Substitutions in a minibinder against a phage replisome organiser protein

The target was the phage replisome organiser N-terminal domain-containing protein from Bacillota.

Target sequence: MKDIFWIKLDSGFYQNRKIRKIVQSENGYVKVAVWINLLCIAGNTNDNGLLFFSSKEPYSVELLAEEMRLSEDFIRESIALFEKREMIEIENNVWAIKNWEKYQNIGKMAAVREYNKMKKREERARRKESLALRNLSKTSPKSQATE

Starting binder: GFSFRFSPKQQEYLADLIEFVARMFKELKRLKKKGKLSDDQVKNLARLALRLLQAFLEDDGDYIYIPFPRR

Co-folded model of the target and the binder:
């Protein structure tokens, strides 16, 4: 069975004071996409918000720019802005999401909700696939020819 | 079952989130015109924006939960 991880993001995140400051910058909405990608990286690293490319190699401007196919200058600008706004901290060239535990603190009640949501998504996916197969059968002239 | 109602947070934030996504697409187009993004990059970033919207609509509205596979 595949391991699937979730990051959580406040539903009103774009009204957050720090996010609003990011979107005011040049191409700031794309910088928010960089921010969300950093959250996913921290989730995958699974080490208290640290941002590692591999077990011994922290992310760098160069690695992130190559991965996202954005210029190094754009990534450098984005990282500097996130640091200025105290969204990340950088120590000894290791990047970390500030307040990671607070952002991703999922208690027992949240874990139960996540399990239920995952089951609902699986059920919707099965129904959508089943419905699509029925619609193909009703509208495809070839369905008769293959029997 | 399909739920026919939005949570209070979904009702409050849906239009603003759609606007946010639309503005991100406009910036992606602008960066592509300047030669700063490839077609693949535009598609990848657009998929991220659409995942955000899809997760918002599928959850109960307090938080957006973005799934990703472990590397």
């Amino acid at each position: 069975m595949k391991d699937i991880f979730w990051i959580k993001l406040d539903s009103g995140f774009y009204q957050n004071r720090k996010i609003r400051k990011i979107v005011q910058s040049e191409n700031g909405y794309v910088k928010v996409a960089v921010w969300i990608n950093l959250l996913c990286i921290a989730g995958n690293t699974n080490d208290n918000g640290l941002l590692f490319f591999s077990s011994k190699e922290p992310y760098s401007v160069e690695l992130l720019a190559e991965e996202m196919r954005l210029s190094e200058d754009f990534i450098r600008e984005s990282i500097a802005l996130f640091e200025k706004r105290e969204m990340i901290e950088i120590e000894n060239n290791v990047w970390a999401i500030k307040n990671w535990e607070k952002y991703q603190n999922i208690g027992k009640m949240a874990a139960v909700r996540e399990y239920n949501k995952m089951k609902k998504r699986e059920e919707r996916a099965r129904r959508k696939e089943s419905l699509a197969l029925r619609n193909l059968s009703k509208t495809s002239p070839k369905s008769q020819a293959t029997e | 079952g399909f739920s026919f109602r939005f949570s209070p947070k979904q009702q409050e934030y849906l239009a603003d989130l759609i606007e946010f996504v639309a503005r991100m697409f406009k910036e992606l187009k602008r960066l592509k015109k300047k030669g700063k993004l490839s077609d693949d990059q535009v598609k990848n970033l657009a998929r991220l924006a659409l995942r955000l919207l899809q997760a918002f609509l599928e959850d109960d509205g307090d938080y957006i939960y973005i799934p990703f596979p472990r590397r």

All structures were computed rather than measured, and every verdict on binding is a prediction drawn from a modeled interface score.

The first mutant was L48V+F68Y. Leu48, in the binder's second helix, had packed on target Ala33, and Phe68, in the loop after its strand, on target Phe5, Trp6, Ile7, Gly43 and Asn44. The pair scored level with the start, which remained the working design. Val48 touched target Ile36, while Tyr68 kept the old contacts and added Cys40, so both replacements seemed to do similar work.

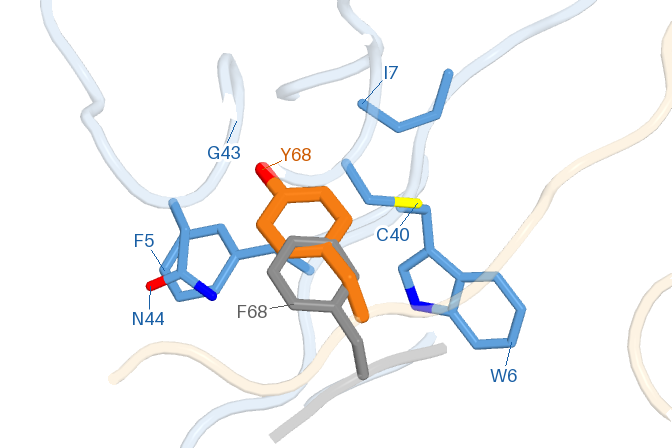
F68Y near target Phe5, Trp6, Ile7 and Cys40, with the old side chain gray, the new one orange and target residues blue. These views use one predicted model apiece and draw its polar contacts as dashes; some don't hold up in repeat predictions, and the text doesn't count them.

R70Q+R71E altered the binder's tail. Arg70 had packed on target Phe5 and paired backbones with Asp3, and Arg71 had bonded to target Asn44 and Glu67. The score was essentially unchanged. Gln70 retained only the packing and Glu71 scarcely reached Asn44, suggesting that the tail's polar links were dispensable.

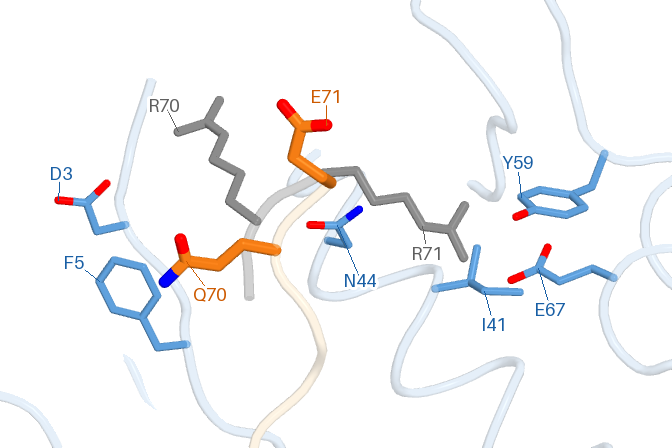
R70Q+R71E beside target Asp3, Phe5, Asn44 and Glu67.

F56N replaced a second-helix ring that lay against target Ser11. This mutant was inferior by the score, and no reliable binding pose emerged. One small contact hardly explained that, but the ring may also have supported the binder's own fold.

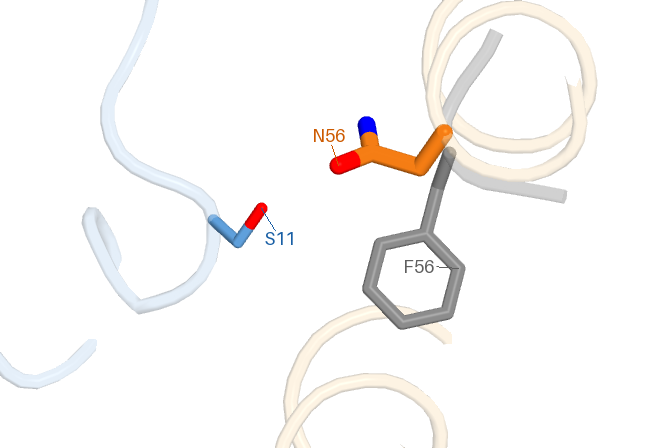
F56N laid onto the earlier design's pose, near target Ser11.

In L45F+F68L, second-helix Leu45 had only grazed target Val30, Ala33 and Met68, while Phe68 had lain against target Phe5 to Ile7, Gly43 and Asn44. The mutant proved superior by the score and became the working design. Phe45 packed on all three residues that leucine had grazed, and Leu68 added target Ile4 and Cys40. Fuller nonpolar packing was a plausible cause, though neither substitution was tested alone.

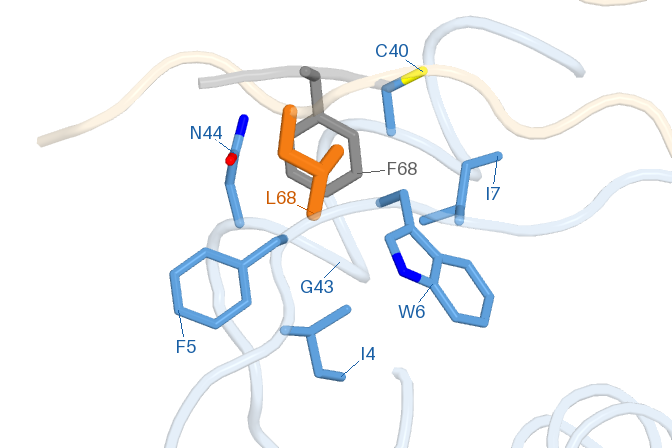
F68L among target Ile4, Phe5, Trp6, Ile7, Cys40 and Asn44.

L48W+I66R changed Leu48, then touching target Ala33 and Ile36, and strand residue Ile66, which packed on target Ile7 and paired with its backbone. By the score it was far inferior, and the model could not place it with confidence. Tryptophan may have crowded the target helix, or arginine may have put a charge into a nonpolar seam; the two effects could not be separated.

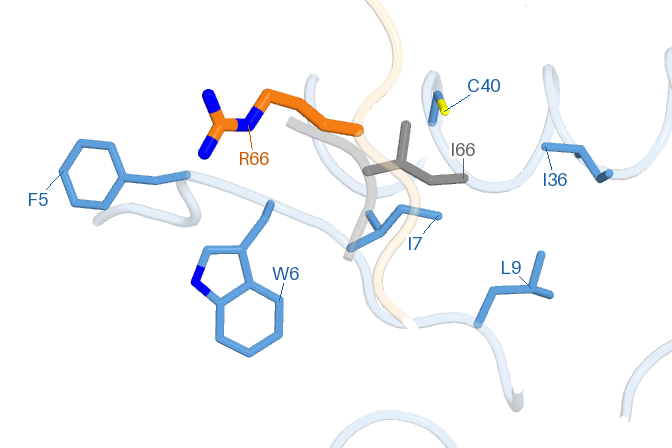
I66R laid onto the earlier design's pose, near target Ile7, Leu9 and Ile36.

Y63E removed a ring on the binder's strand that had packed on target Lys8, Asp10 and Ile106. It was superior by the score and was carried forward. Glu63 packed only on Lys8 and kept the backbone hydrogen bond to target Ser11. A negative charge beside the lysine probably suited this site, although no salt bridge appeared in this model.

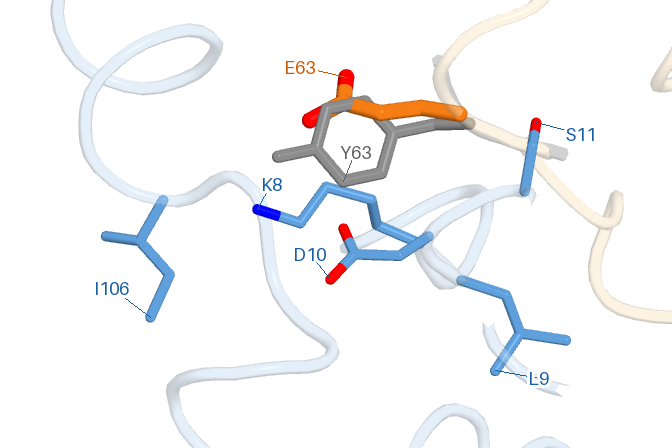
Y63E beside target Lys8, Asp10, Ser11 and Ile106.

Q41G took the side chain off Gln41, early in the second helix, which had bonded to the backbone of target Met68 and packed on Arg69. The score marked it superior, and it joined the working design. Gly41 made almost no contact, but binder Lys36 now paired backbones with target Ser71, and binder Leu37 packed on target Leu70. Removing bulk apparently let the two loops settle together.

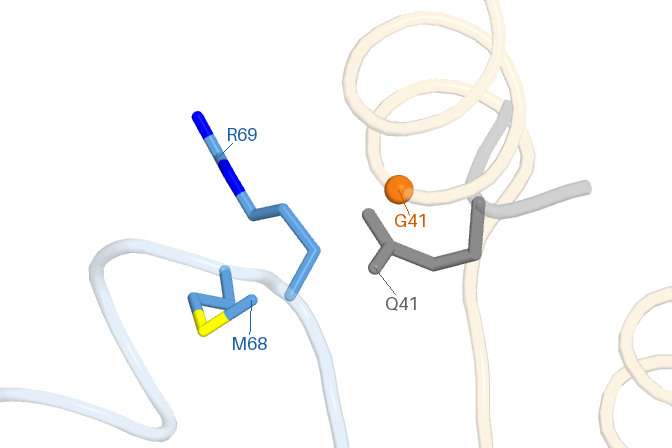
Q41G opposite target Met68 and Arg69.

L48E put an acid in place of the second-helix leucine resting on target Ala33. The result was inferior by the score, and leucine stayed. Glu48 held no lasting contact with the target, probably because a carboxylate gives up water poorly against a nonpolar surface.

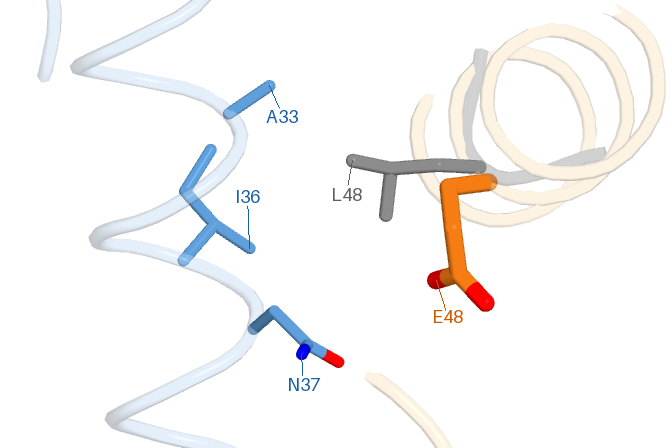
L48E near target Ala33, Ile36 and Asn37.

Y13V shortened a first-helix residue that packed on target Ser11 and Gly12. The score barely moved. Val13 touched only Ser11, and binder Glu63 lost a salt bridge it had by then formed with target Lys8. Neither the ring nor that bridge appeared essential.

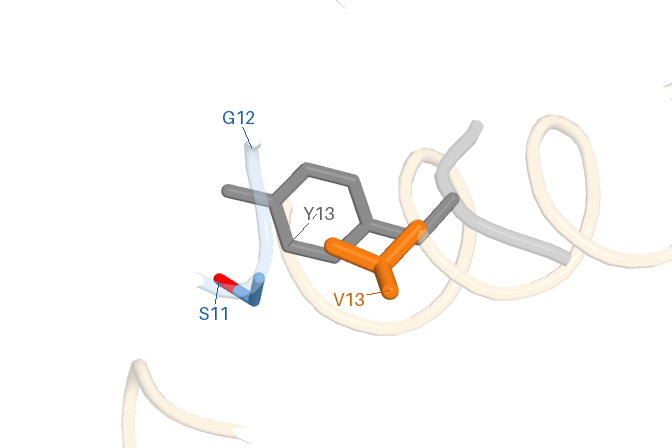
Y13V beside target Ser11 and Gly12.

Y13R+L68Y paired another change at Tyr13, over target Ser11 and Gly12, with one at Leu68, between the target's Ile4 to Ile7 stretch and its Cys40 helix. The mutant was on a par with the working design. Arg13 gained a salt bridge to target Asp10 and a hydrogen bond to Ser11, while Tyr68 packed only on Cys40 and Asn44. A gain may have offset a loss, or both may have mattered little.

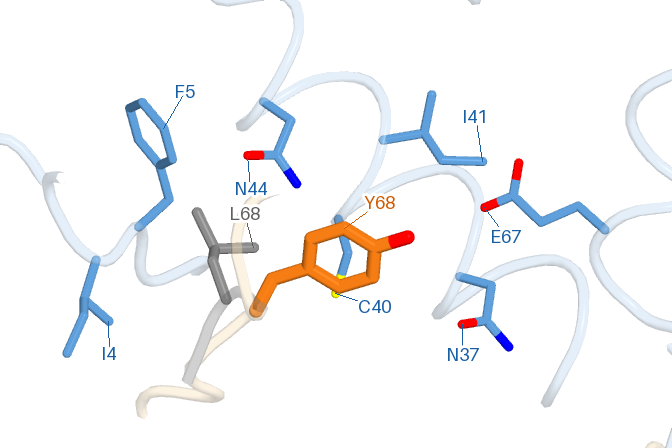
L68Y near target Ile4, Phe5, Cys40 and Asn44.

E27A trimmed a first-helix glutamate that packed on target Asn27 and Tyr29 and bonded to the backbone of Gly28, Tyr29 and Val30. The score was indifferent. Ala27 kept only Asn27, to which binder Arg30 added a hydrogen bond. The glutamate's bonds may have done little more than repay the cost of shedding water.

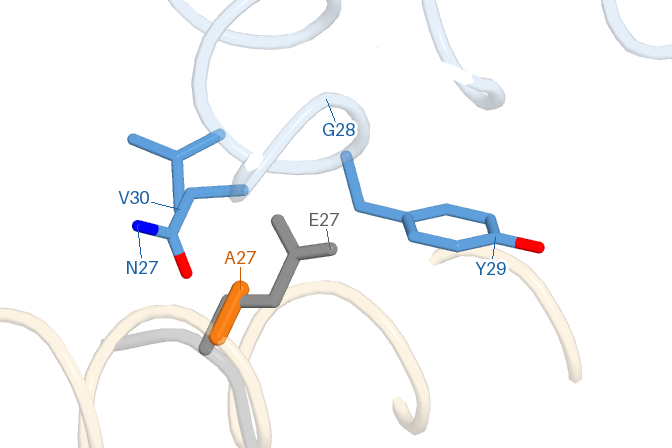
E27A facing target Asn27, Gly28, Tyr29 and Val30.

L68V shrank the loop leucine that touched target Ile4 to Ile7, Cys40, Gly43 and Asn44. It scored about the same. Val68 kept Phe5, Ile7, Cys40 and Asn44, along with the backbone pairing to Phe5, which perhaps mattered more than size. This tolerance hinted that Phe45 had supplied the earlier joint gain.

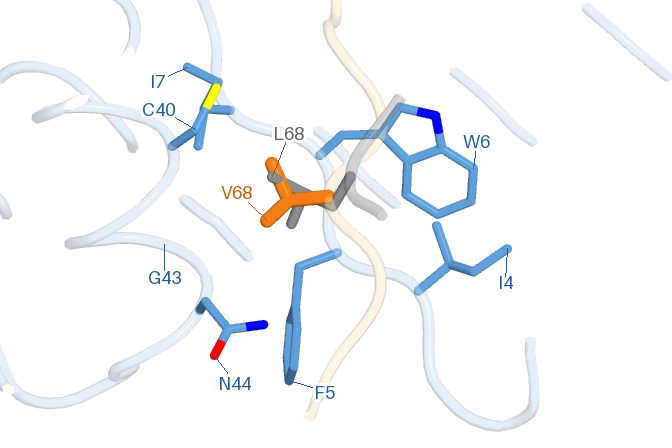
L68V among target Phe5, Ile7, Cys40 and Asn44.

D16N neutralized a first-helix aspartate that packed on target Tyr14 and hydrogen-bonded to Gln15. No clear difference in score followed. Asn16 bonded to Tyr14, while binder Glu19 lost its hold on that ring, so the charge seemed unnecessary.

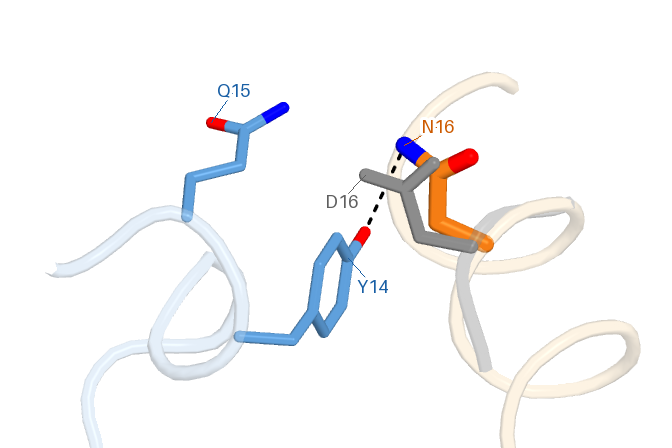
D16N beside target Tyr14 and Gln15.

L17Y enlarged the first-helix leucine lying against target Phe13. The mutant matched the working design by the score. Tyr17 met the same residue and found no further partner, which may be why the ring brought nothing.

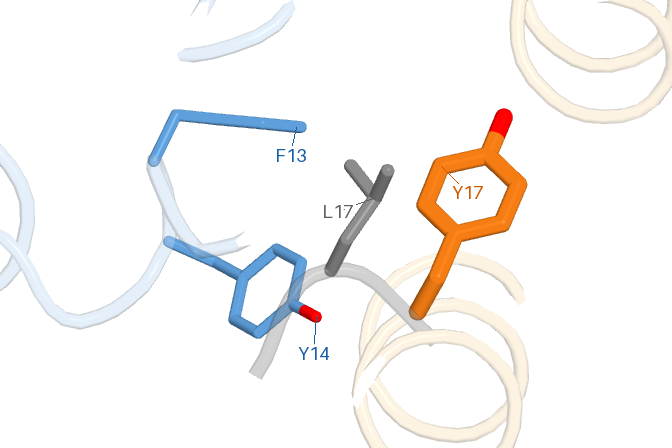
L17Y near target Phe13 and Tyr14.

L37V altered the loop between the binder's helices, where Leu37 packed on target Leu70. The score held steady. Val37 preserved the contact, so a shorter nonpolar group appeared sufficient.

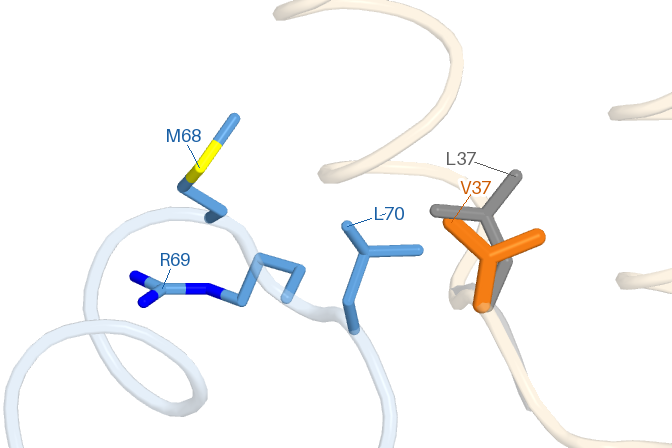
L37V beside target Met68, Arg69 and Leu70.

Y13N+G41Q replaced Tyr13, on target Ser11 and Gly12, and restored glutamine where Gly41 had skimmed target Met68 and Arg69. This pair was inferior by the score and was dropped. Asn13 kept both contacts and hydrogen-bonded to Ser11, while Gln41 bonded to the backbone of Arg69. Since Q41G alone had helped and position 13 had tolerated other residues, glutamine was the likelier cause, though asparagine could have contributed.

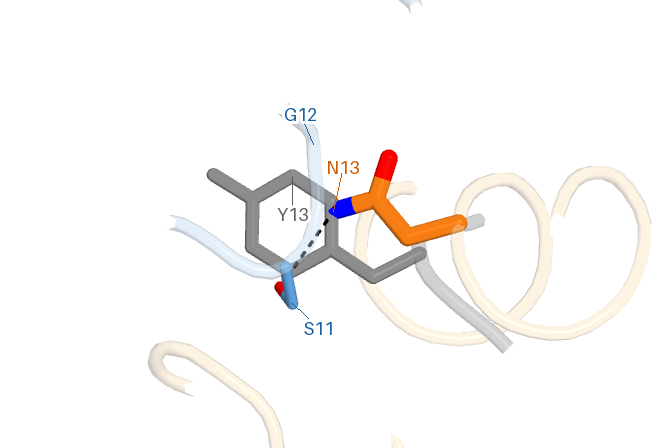
Y13N beside target Ser11 and Gly12.

E58L changed a glutamate late in the second helix that only brushed target Lys117. The two designs scored alike. Leu58 made no persistent contact, as expected of a position at the margin of the interface.

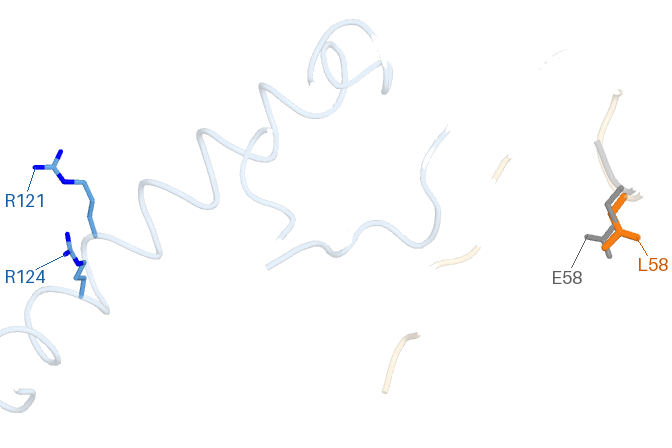
E58L with target Arg121 and Arg124.

E27V+D59E replaced Glu27, bonded to the target backbone from Gly28 to Val30, and loop residue Asp59, which had no stable partner. The outcome by the score was a draw. Val27 packed on target Asn27, Tyr29 and Val30, perhaps making up for the lost bonds, and Glu59 stayed unengaged.

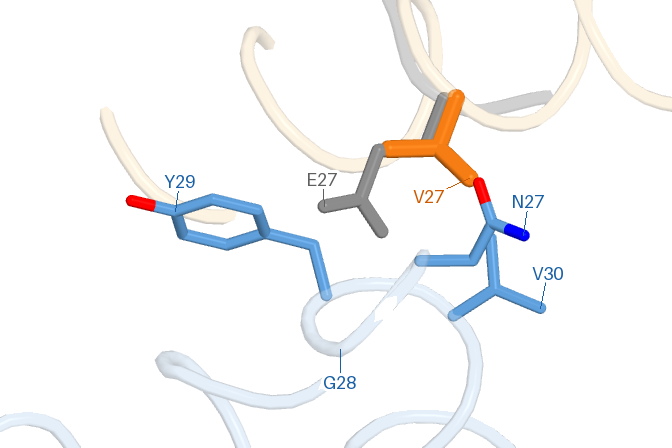
E27V facing target Asn27, Tyr29 and Val30.

D16M put a nonpolar chain where Asp16 had touched target Tyr14 and bonded to Gln15. It was neither superior nor inferior by the score. Met16 packed on both residues without that hydrogen bond, suggesting that the site accepted either kind of chemistry.

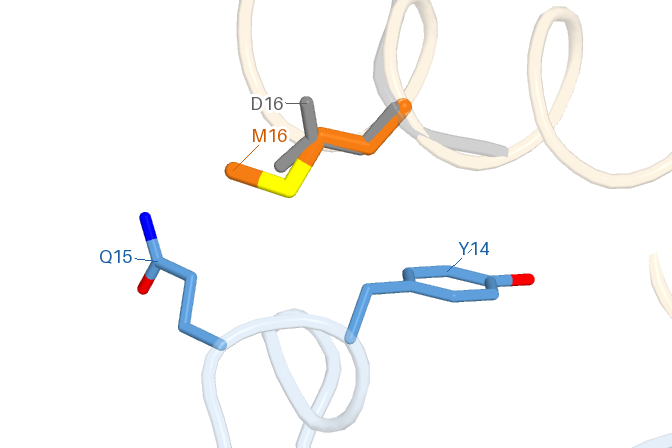
D16M beside target Tyr14 and Gln15.

The best design overall carried Q41G+L45F+Y63E+F68L. It was far superior to the start by the score, and its interface was predicted with confidence.

Final binder: GFSFRFSPKQQEYLADLIEFVARMFKELKRLKKKGKLSDDGVKNFARLALRLLQAFLEDDGDEIYIPLPRR

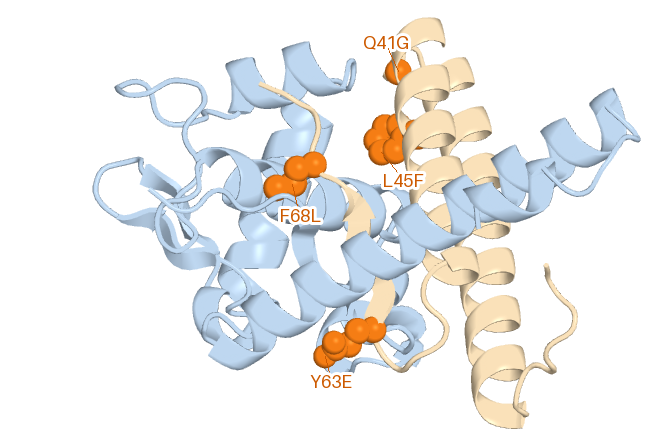
The whole final complex, with the target pale blue, the binder pale orange and the side chains that differ from the start as orange spheres.

The predictions favored a binder that engaged three parts of the target. The first was the nonpolar surface around target Tyr29, Val30, Ala33 and Met68, covered by binder Phe20, Met24, Phe45 and Leu48. A large hydrophobic residue appeared to suit position 45, and a medium one position 48.

The second was the target's stretch from Phe5 to Ser11, held by backbone pairing with binder residues 62, 64, 66 and 68. Here the predictions favored glutamate at 63, beside target Lys8, and supported keeping isoleucine at 66. Leucine, valine and aromatic rings all fitted at 68.

The third was the target's loop from Arg69 to Ser71, where glycine at binder position 41 seemed to allow a close approach, and leucine or valine at 37 covered target Leu70.

The predictions argued against an acid at 48, asparagine in place of Phe56, glutamine at 41, and tryptophan at 48 combined with arginine at 66. Binder positions 13, 16, 17, 27, 58, 59, 70 and 71 accepted substitutions, and gaining or losing polar bonds at such sites generally did little to predicted binding.